Scientist: The target is a TilS substrate binding domain protein from Mycobacterium, and the binder is a nanobody.

Target sequence: MREDTDLIDTIAARALTAAAAGSGLDTAALTALPGPVRRRVIRRWLLAGGATGLTDKQIRGVDALVTDWHGQGGVAVGSASRGQRLFAGRRDCVLSLRLEPVGKPI

Starting nanobody: QVQLQESGGGLVQAGGSLRLSCAASGRTSSTLAMGWFRQAPGKEREFVTAINWISGLTNYADSVKGRFTISRDNAKNTAYLQMNSLKPEDTAVYYCAGRRGTITTDPDEYDYWGQGTQVTVSS

Co-folded model of the target and the binder:
Amino acid sequence: MREDTDLIDTIAARALTAAAAGSGLDTAALTALPGPVRRRVIRRWLLAGGATGLTDKQIRGVDALVTDWHGQGGVAVGSASRGQRLFAGRRDCVLSLRLEPVGKPI
Amino acid sequence: QVQLQESGGGLVQAGGSLRLSCAASGRTSSTLAMGWFRQAPGKEREFVTAINWISGLTNYADSVKGRFTISRDNAKNTAYLQMNSLKPEDTAVYYCAGRRGTITTDPDEYDYWGQGTQVTVSS
């Protein structure tokens, strides 16, 4: 049923704007969202940051940084930029997405 | 809406450097990419560089790779363009632009524009 998907997408777009914290996402605002909406917000945010090849596992991994936070590490996701990867993490109450060069020597 | 204000333009000798700033104000939470375009007299506006506001991914026009560096300061909602090894052909009005989507080189896809700052590189 496409109408349910359209409604969730519309709500998620508004929720993304409302949850914005600089370039990241406020986890308290995300926690207040129903799971399907929250995961759509996370997906939209990752795509907007240039993530490619997103899987449900990766999205649920990022969602766990919001819903089951205990200081765990973040989630690697693909990037459109060759030789670089994106890393979705949490610091304090903010989700962040950062770019990491692959194979960078010390 | 989002307002963009460029600064840092001016006159510089070939081989010199300039640093441009683009400060964003207003409802900036929806801006996902910021970039620089330039327009020389009698030419169309051309892509210089852009940065993804969320991730820091960058894209550079071939003509500026290795000489120009885009960066951002999310706390100040400001993008910077460091221009090194400037050439007379870099002379143009430089425009800052913002977009609600990911990086694109197409100026028609950008939603917000600054007023422009003149960069003149003398021989």

Where do they meet?

Colleague: The modelled site centres on the end of a target helix, at Ala48 and Gly49, with the following loop residue Gly50 and the strand residues Leu86, Leu97 and Leu99. Numbering is sequential along each chain, with no antibody scheme. Every structure and every effect on binding here is computed rather than measured.

Scientist: The starting nanobody is our reference. The first mutant changes Asn52 to Leu and Ser55 to Lys in CDR2. Asn52 hydrogen-bonds to the target backbone at Ala48 and touches Gly49, while Ser55 bonds to the backbone of Gly49 and touches target Leu97. Is it predicted to bind less or more avidly?

Colleague: Less avidly, with no reliable placement on the target. Losing two short hydrogen-bonding side chains is a plausible cause, though their effects can't be separated.

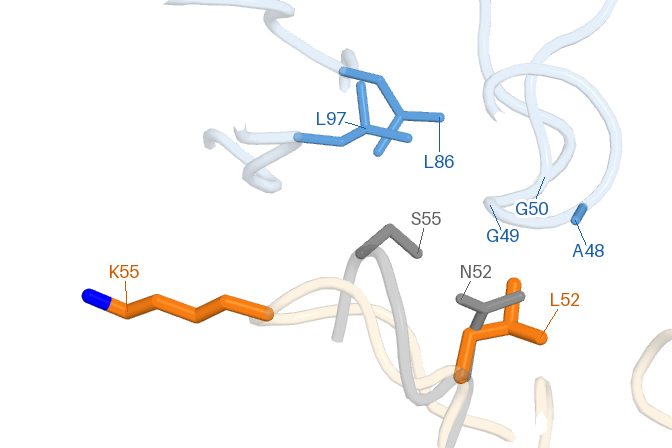
Asn52 to Leu and Ser55 to Lys overlaid on the reference pose, with old side chains gray, new ones orange and target residues, including Ala48 and Gly49, blue. Dashes in these pictures mark polar contacts in a single prediction; only those that persist from model to model count as bonds in the text.

Scientist: Ile54 in CDR2 rests against target Trp45, Ala48, Gly49 and Leu97. Tag the prediction for Ile54 to Gln: better, worse or tie.

Colleague: Worse, and its position is uncertain. A polar amide probably suits this largely hydrophobic patch less than an aliphatic side chain does.

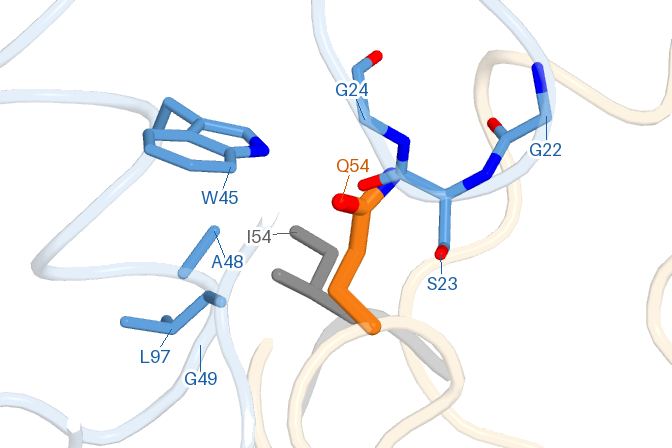
Ile54 to Gln overlaid on the reference pose, near target Trp45 and Leu97.

Scientist: Leu57 in CDR2 contacts target Gly50, Leu86 and Leu99. If I drop Leu57 to Ile, do I miss a better binder?

Colleague: No, predicted binding declines, and no dependable pose emerges. The two residues are similarly hydrophobic, so shape may matter, as isoleucine branches closer to the backbone.

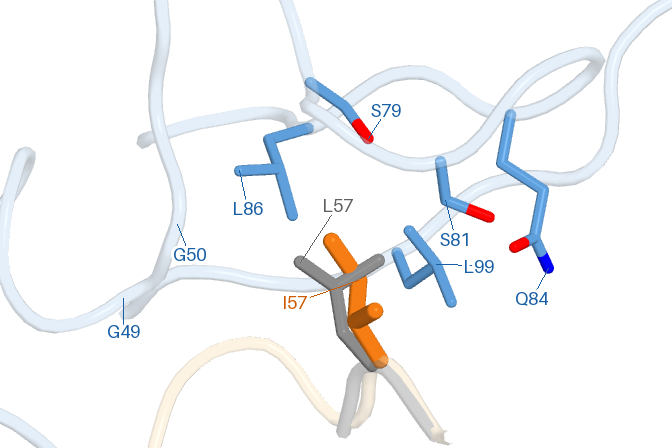
Leu57 to Ile overlaid on the reference pose, near target Leu86 and Leu99.

Scientist: Ile54 to Lys with Leu57 to Tyr changes the binder residues touching target Trp45 and Leu99, respectively. Is modelled binding weaker or stronger?

Colleague: Weaker, with the new contacts unresolved. A charge and a bulky ring could each disturb the hydrophobic packing, but neither can be singled out.

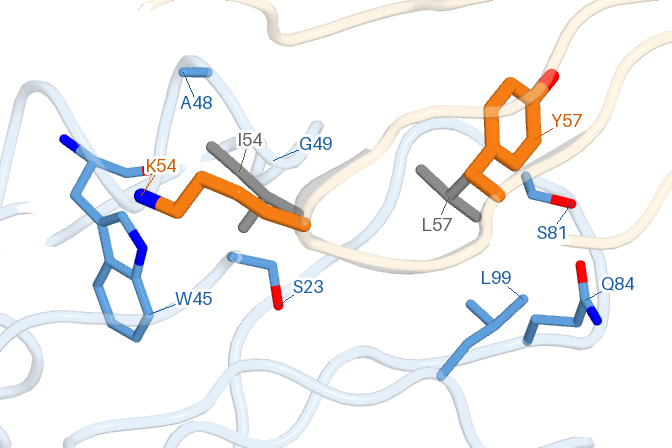
Ile54 to Lys and Leu57 to Tyr overlaid on the reference pose, near target Trp45 and Leu99.

Scientist: Binder Leu32, in CDR1, shares target Ala48 with Ile54. How would you label Leu32 to Met with Ile54 to Val?

Colleague: Worse in the prediction, without a trustworthy pose. Valine may fill the patch less fully, although the flexible methionine could also contribute.

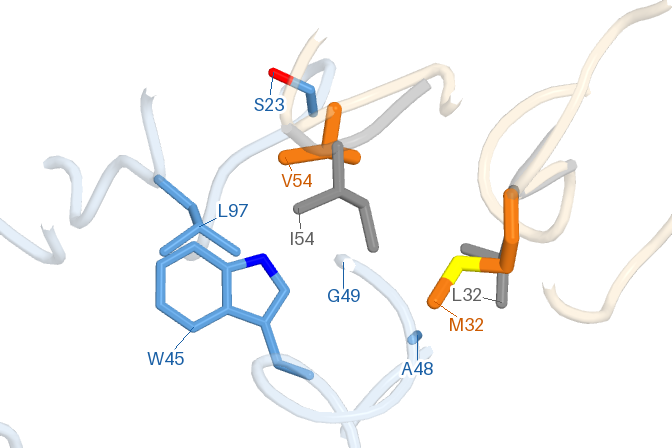
Leu32 to Met and Ile54 to Val overlaid on the reference pose, near target Trp45 and Ala48.

Scientist: Asn52 to Gln lengthens the binder side chain that bonds to target Ala48. Would skipping it cost me an improvement?

Colleague: No, computed binding falls, so the starting design remains the reference. The pose is doubtful, but an extra methylene plausibly carries the amide past its backbone partner.

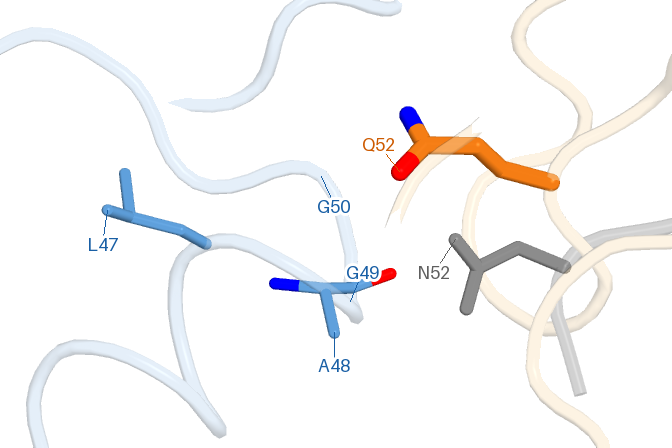
Asn52 to Gln, with target Ala48, Gly49 and Gly50.

Scientist: Thr102 in CDR3 also touches target Ala48. Does the Thr102 to His mutant bind less or more avidly?

Colleague: More avidly, by prediction, and it becomes the reference. His102 lies against target Gly50 instead. Elsewhere, binder Ser55 gains contact with target Leu86, binder Leu57 reaches target Gln84, and the backbone of binder Thr58 hydrogen-bonds to that glutamine. The ring may slightly change how the nanobody sits, bringing CDR2 closer to the strands.

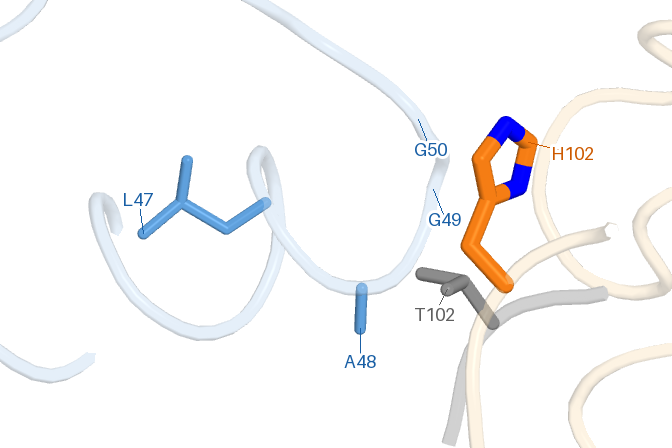
Thr102 to His, with target Ala48 and Gly50.

Scientist: With His102 carried forward, consider Gly56 to Val in CDR2. The glycine only grazes target Leu99. Better, worse or tie?

Colleague: Far worse in the model, with no settled pose. Such a faint contact hardly explains that. The loop may need a backbone conformation that favors glycine, or lack room for valine.

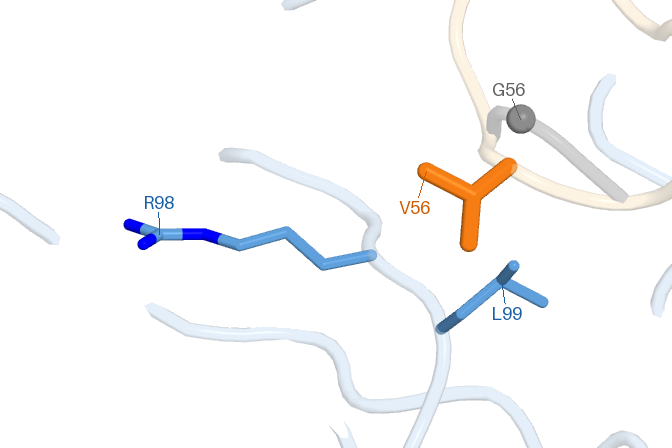
Gly56 to Val overlaid on the reference pose, near target Arg98 and Leu99.

Scientist: Ile54 to Tyr replaces the binder's contact with target Trp45, Ala48, Gly49 and Leu97. Would leaving it out mean missing a better binder?

Colleague: No, predicted binding drops sharply, and the mutant can't be placed reliably. The long, rigid phenol side chain is probably a poor fit beside the helix.

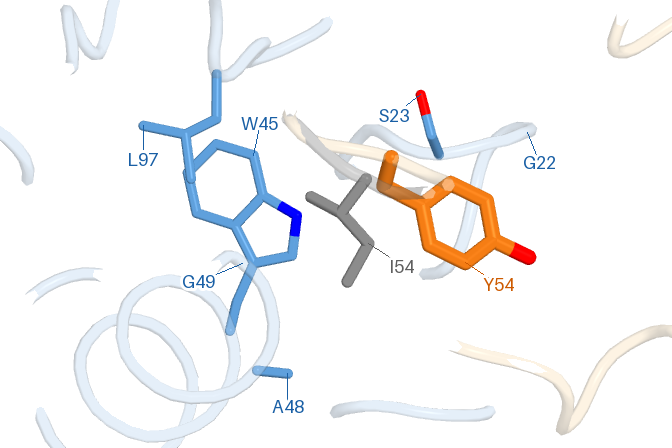
Ile54 to Tyr overlaid on the reference pose, near target Trp45 and Leu97.

Scientist: Binder Ser55 now touches target Leu86 and Leu97 while bonding to Gly49. Does Ser55 to Gly weaken or strengthen binding?

Colleague: It is predicted to weaken it greatly, leaving the pose undetermined. Glycine has no hydroxyl to offer the target backbone, and it may also make the loop too flexible.

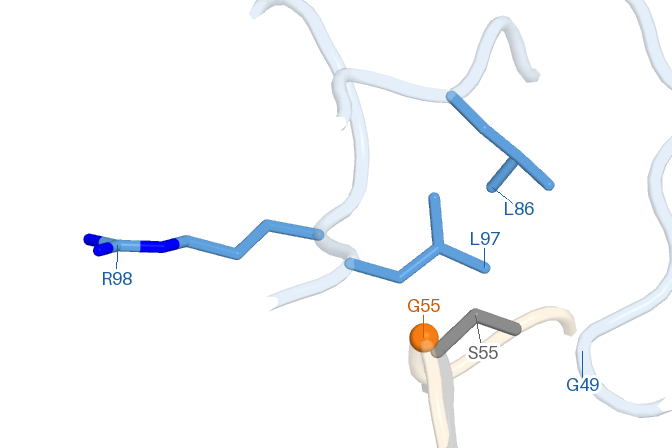
Ser55 to Gly overlaid on the reference pose, near target Gly49, Leu86 and Leu97.

Scientist: Next is Leu32 to Tyr with Ile54 to Leu. Binder Leu32 now just brushes target Ala48, while Ile54 still meets target Trp45, Ala48, Gly49 and Leu97. Which tag applies?

Colleague: Better, as computed, and both substitutions enter the reference. Tyr32 rests on target Ala48. Leu54 keeps Ala48 and Gly49 but trades Trp45 and Leu97 for target Ser23. Binder Ser55 loses target Leu86, and binder Thr58 loses its hydrogen bonding to target Gln84. Better coverage of the helix may outweigh those losses, but neither substitution can take the credit alone.

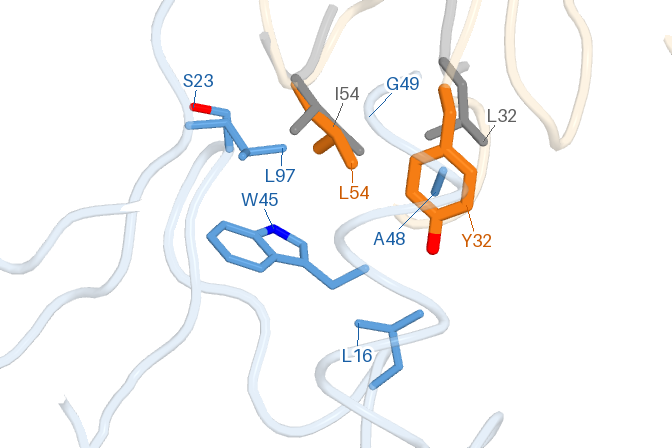
Leu32 to Tyr and Ile54 to Leu, with target Ser23, Ala48 and Gly49.

Scientist: In that reference, binder Ser55 retains its bond to target Gly49 and its contact with Leu97. If I discard Ser55 to Leu, do I lose an improvement?

Colleague: No, expected binding is much poorer, with no credible pose. Despite the target leucines nearby, added hydrophobic surface apparently can't replace a small hydrogen-bonding group.

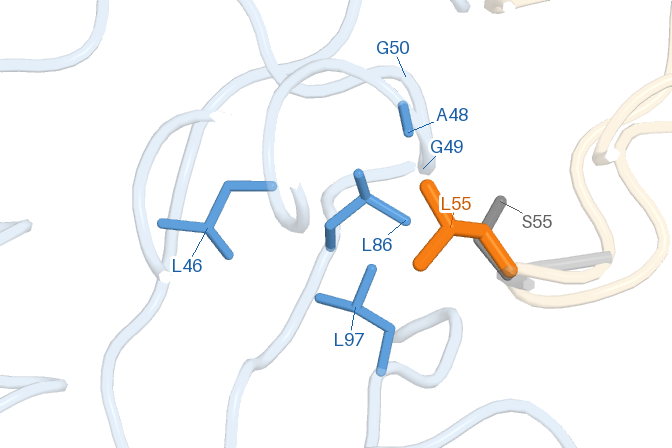
Ser55 to Leu overlaid on the reference pose, near target Gly49 and Leu97.

Scientist: Now take Asn52 to Leu with Leu57 to Ser. Asn52 bonds to target Ala48, and Leu57 currently covers target Gly50, Ser79, Leu86 and Leu99. Less or more avid?

Colleague: Far less avid, the prediction says, and the arrangement is unclear. The pair probably sacrifices both a hydrogen bond and hydrophobic cover over the strands, though each one's share is unknown.

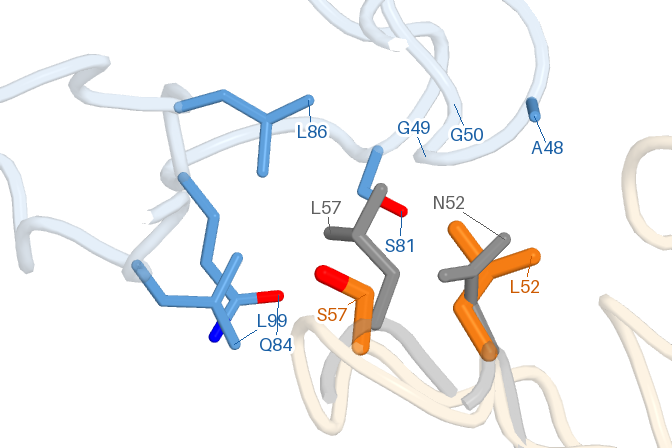
Asn52 to Leu and Leu57 to Ser overlaid on the reference pose, near target Ala48, Leu86 and Leu99.

Scientist: Trp53 in CDR2 makes only glancing contact with target Ser23. Is Trp53 to Leu better, worse or a tie?

Colleague: Better in the model, so Leu53 joins the reference. It too scarcely reaches Ser23, so the contacts don't explain the gain.

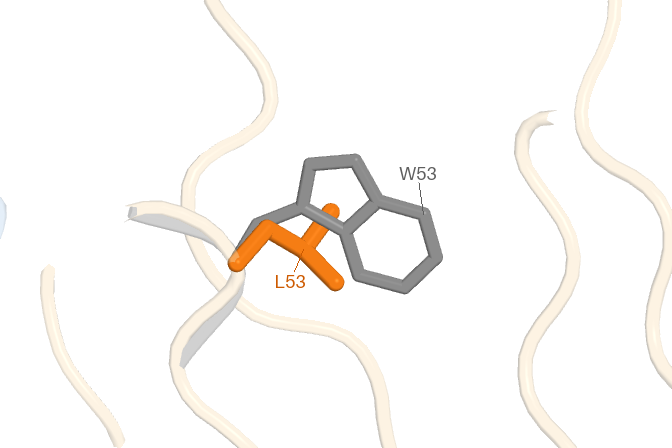
Trp53 to Leu, with no target residue near enough to be drawn.

Scientist: Asn52 to Thr puts another polar residue where the binder bonds to target Ala48 and touches Gly49. Would I miss a better binder by omitting it?

Colleague: No, modelled binding declines steeply, and the pose is unreliable. Threonine's hydroxyl sits closer to its own backbone and may fall short of where the amide reaches.

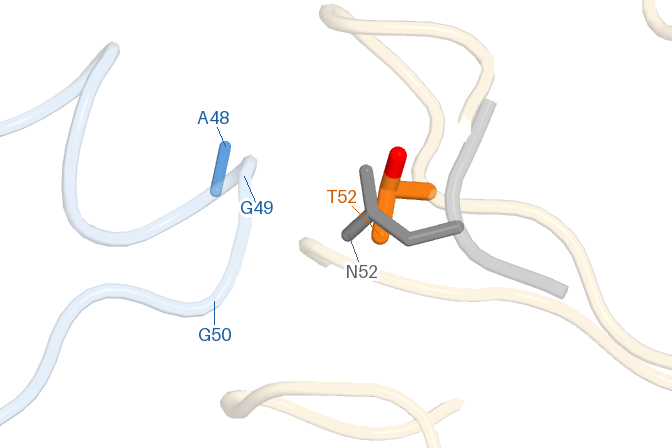
Asn52 to Thr, with target Ala48, Gly49 and Gly50.

Scientist: Ser55 to Ile replaces the binder hydroxyl bonded to target Gly49, beside Leu97. Does this mutant bind less or more avidly than the reference?

Colleague: Much less avidly, by prediction, with no contacts I can trust. Isoleucine's side chain can't make that bond, and its branching may crowd the helix end.

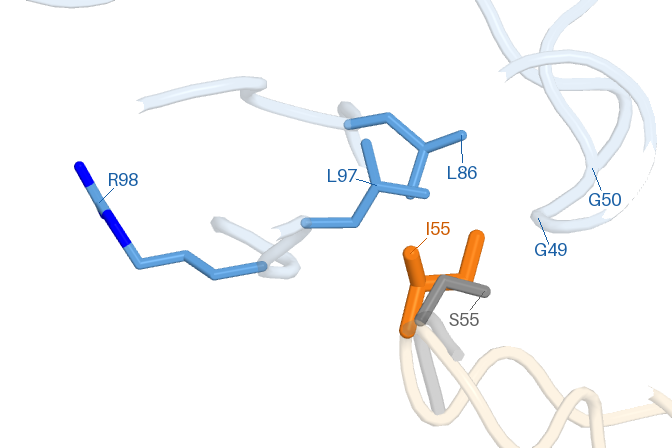
Ser55 to Ile overlaid on the reference pose, near target Gly49 and Leu97.

Scientist: And what tag goes on Ser55 to Trp, at the same contact with target Gly49 and Leu97?

Colleague: Far worse, as computed, and without a convincing pose. The indole is probably too large. Since glycine also fares badly, the position seems to need serine's hydroxyl as well as its small size.

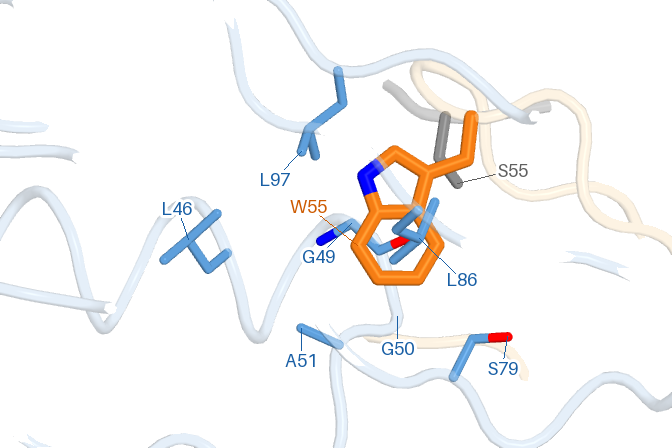
Ser55 to Trp overlaid on the reference pose, near target Gly49, Leu86 and Leu97.

Scientist: Binder His102 leans on target Gly50. Suppose I drop His102 to Asp. Am I passing over a better binder?

Colleague: No, predicted binding declines, so histidine stays. Asp102 still touches Gly50, but binder Ser55 loses target Leu97. A carboxylate may be unwelcome near the exposed carbonyl oxygens at a helix's C-terminal end.

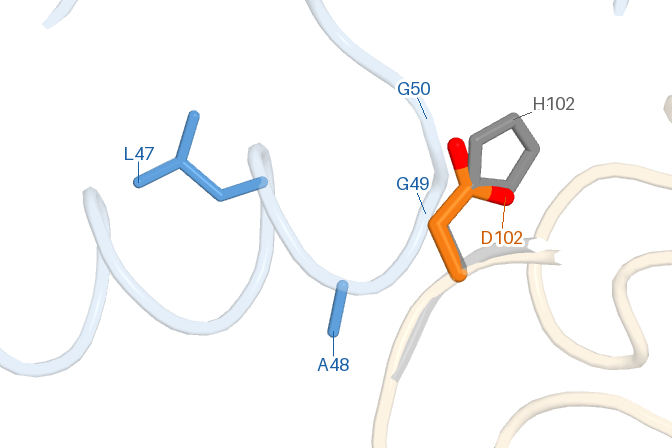
His102 to Asp, with target Ala48, Gly49 and Gly50.

Scientist: Asn52 to Gln comes up on the current reference too, where the asparagine still bonds to target Ala48. Is binding weaker or stronger here?

Colleague: Much weaker in the prediction, with the placement again uncertain. Glutamine loses in both backgrounds, which suggests that the amide's reach matters.

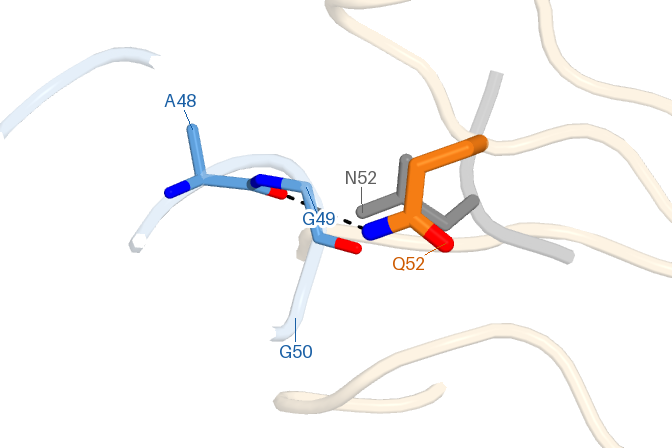
Asn52 to Gln, beside target Ala48, Gly49 and Gly50.

Scientist: Which design comes out best overall?

Colleague: The one carrying Leu32 to Tyr, Trp53 to Leu, Ile54 to Leu and Thr102 to His. Its predicted binding is far better than the starting design's, with moderate confidence in the modelled interface.

Its sequence is: QVQLQESGGGLVQAGGSLRLSCAASGRTSSTYAMGWFRQAPGKEREFVTAINLLSGLTNYADSVKGRFTISRDNAKNTAYLQMNSLKPEDTAVYYCAGRRGHITTDPDEYDYWGQGTQVTVSS

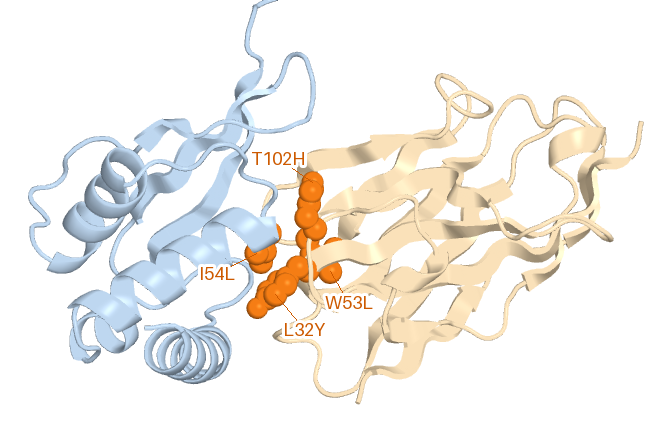
The whole final complex, with the target pale blue, the binder pale orange and side chains that differ from the start as orange spheres.

Scientist: So what does this target want from a binder?

Colleague: The predictions favor short polar side chains that meet the backbone at the helix end, with binder Asn52 bonding to target Ala48 and binder Ser55 to target Gly49. Around them they favor aliphatic packing, with binder Leu54 against the helix and Leu57 over target Leu86 and Leu99. Rings suit the flanks, where binder His102 meets target Gly50 and binder Tyr32 meets Ala48, although Tyr32 and Leu54 are supported only as a pair. Binder Leu53 and Gly56 are also favored, despite little direct contact.

They argue against replacing binder Asn52 or Ser55, putting valine at 56, glutamine or tyrosine at 54, isoleucine at 57, or aspartate at 102. Even conservative substitutions can lower predicted binding here, so length and branching deserve as much attention as polarity.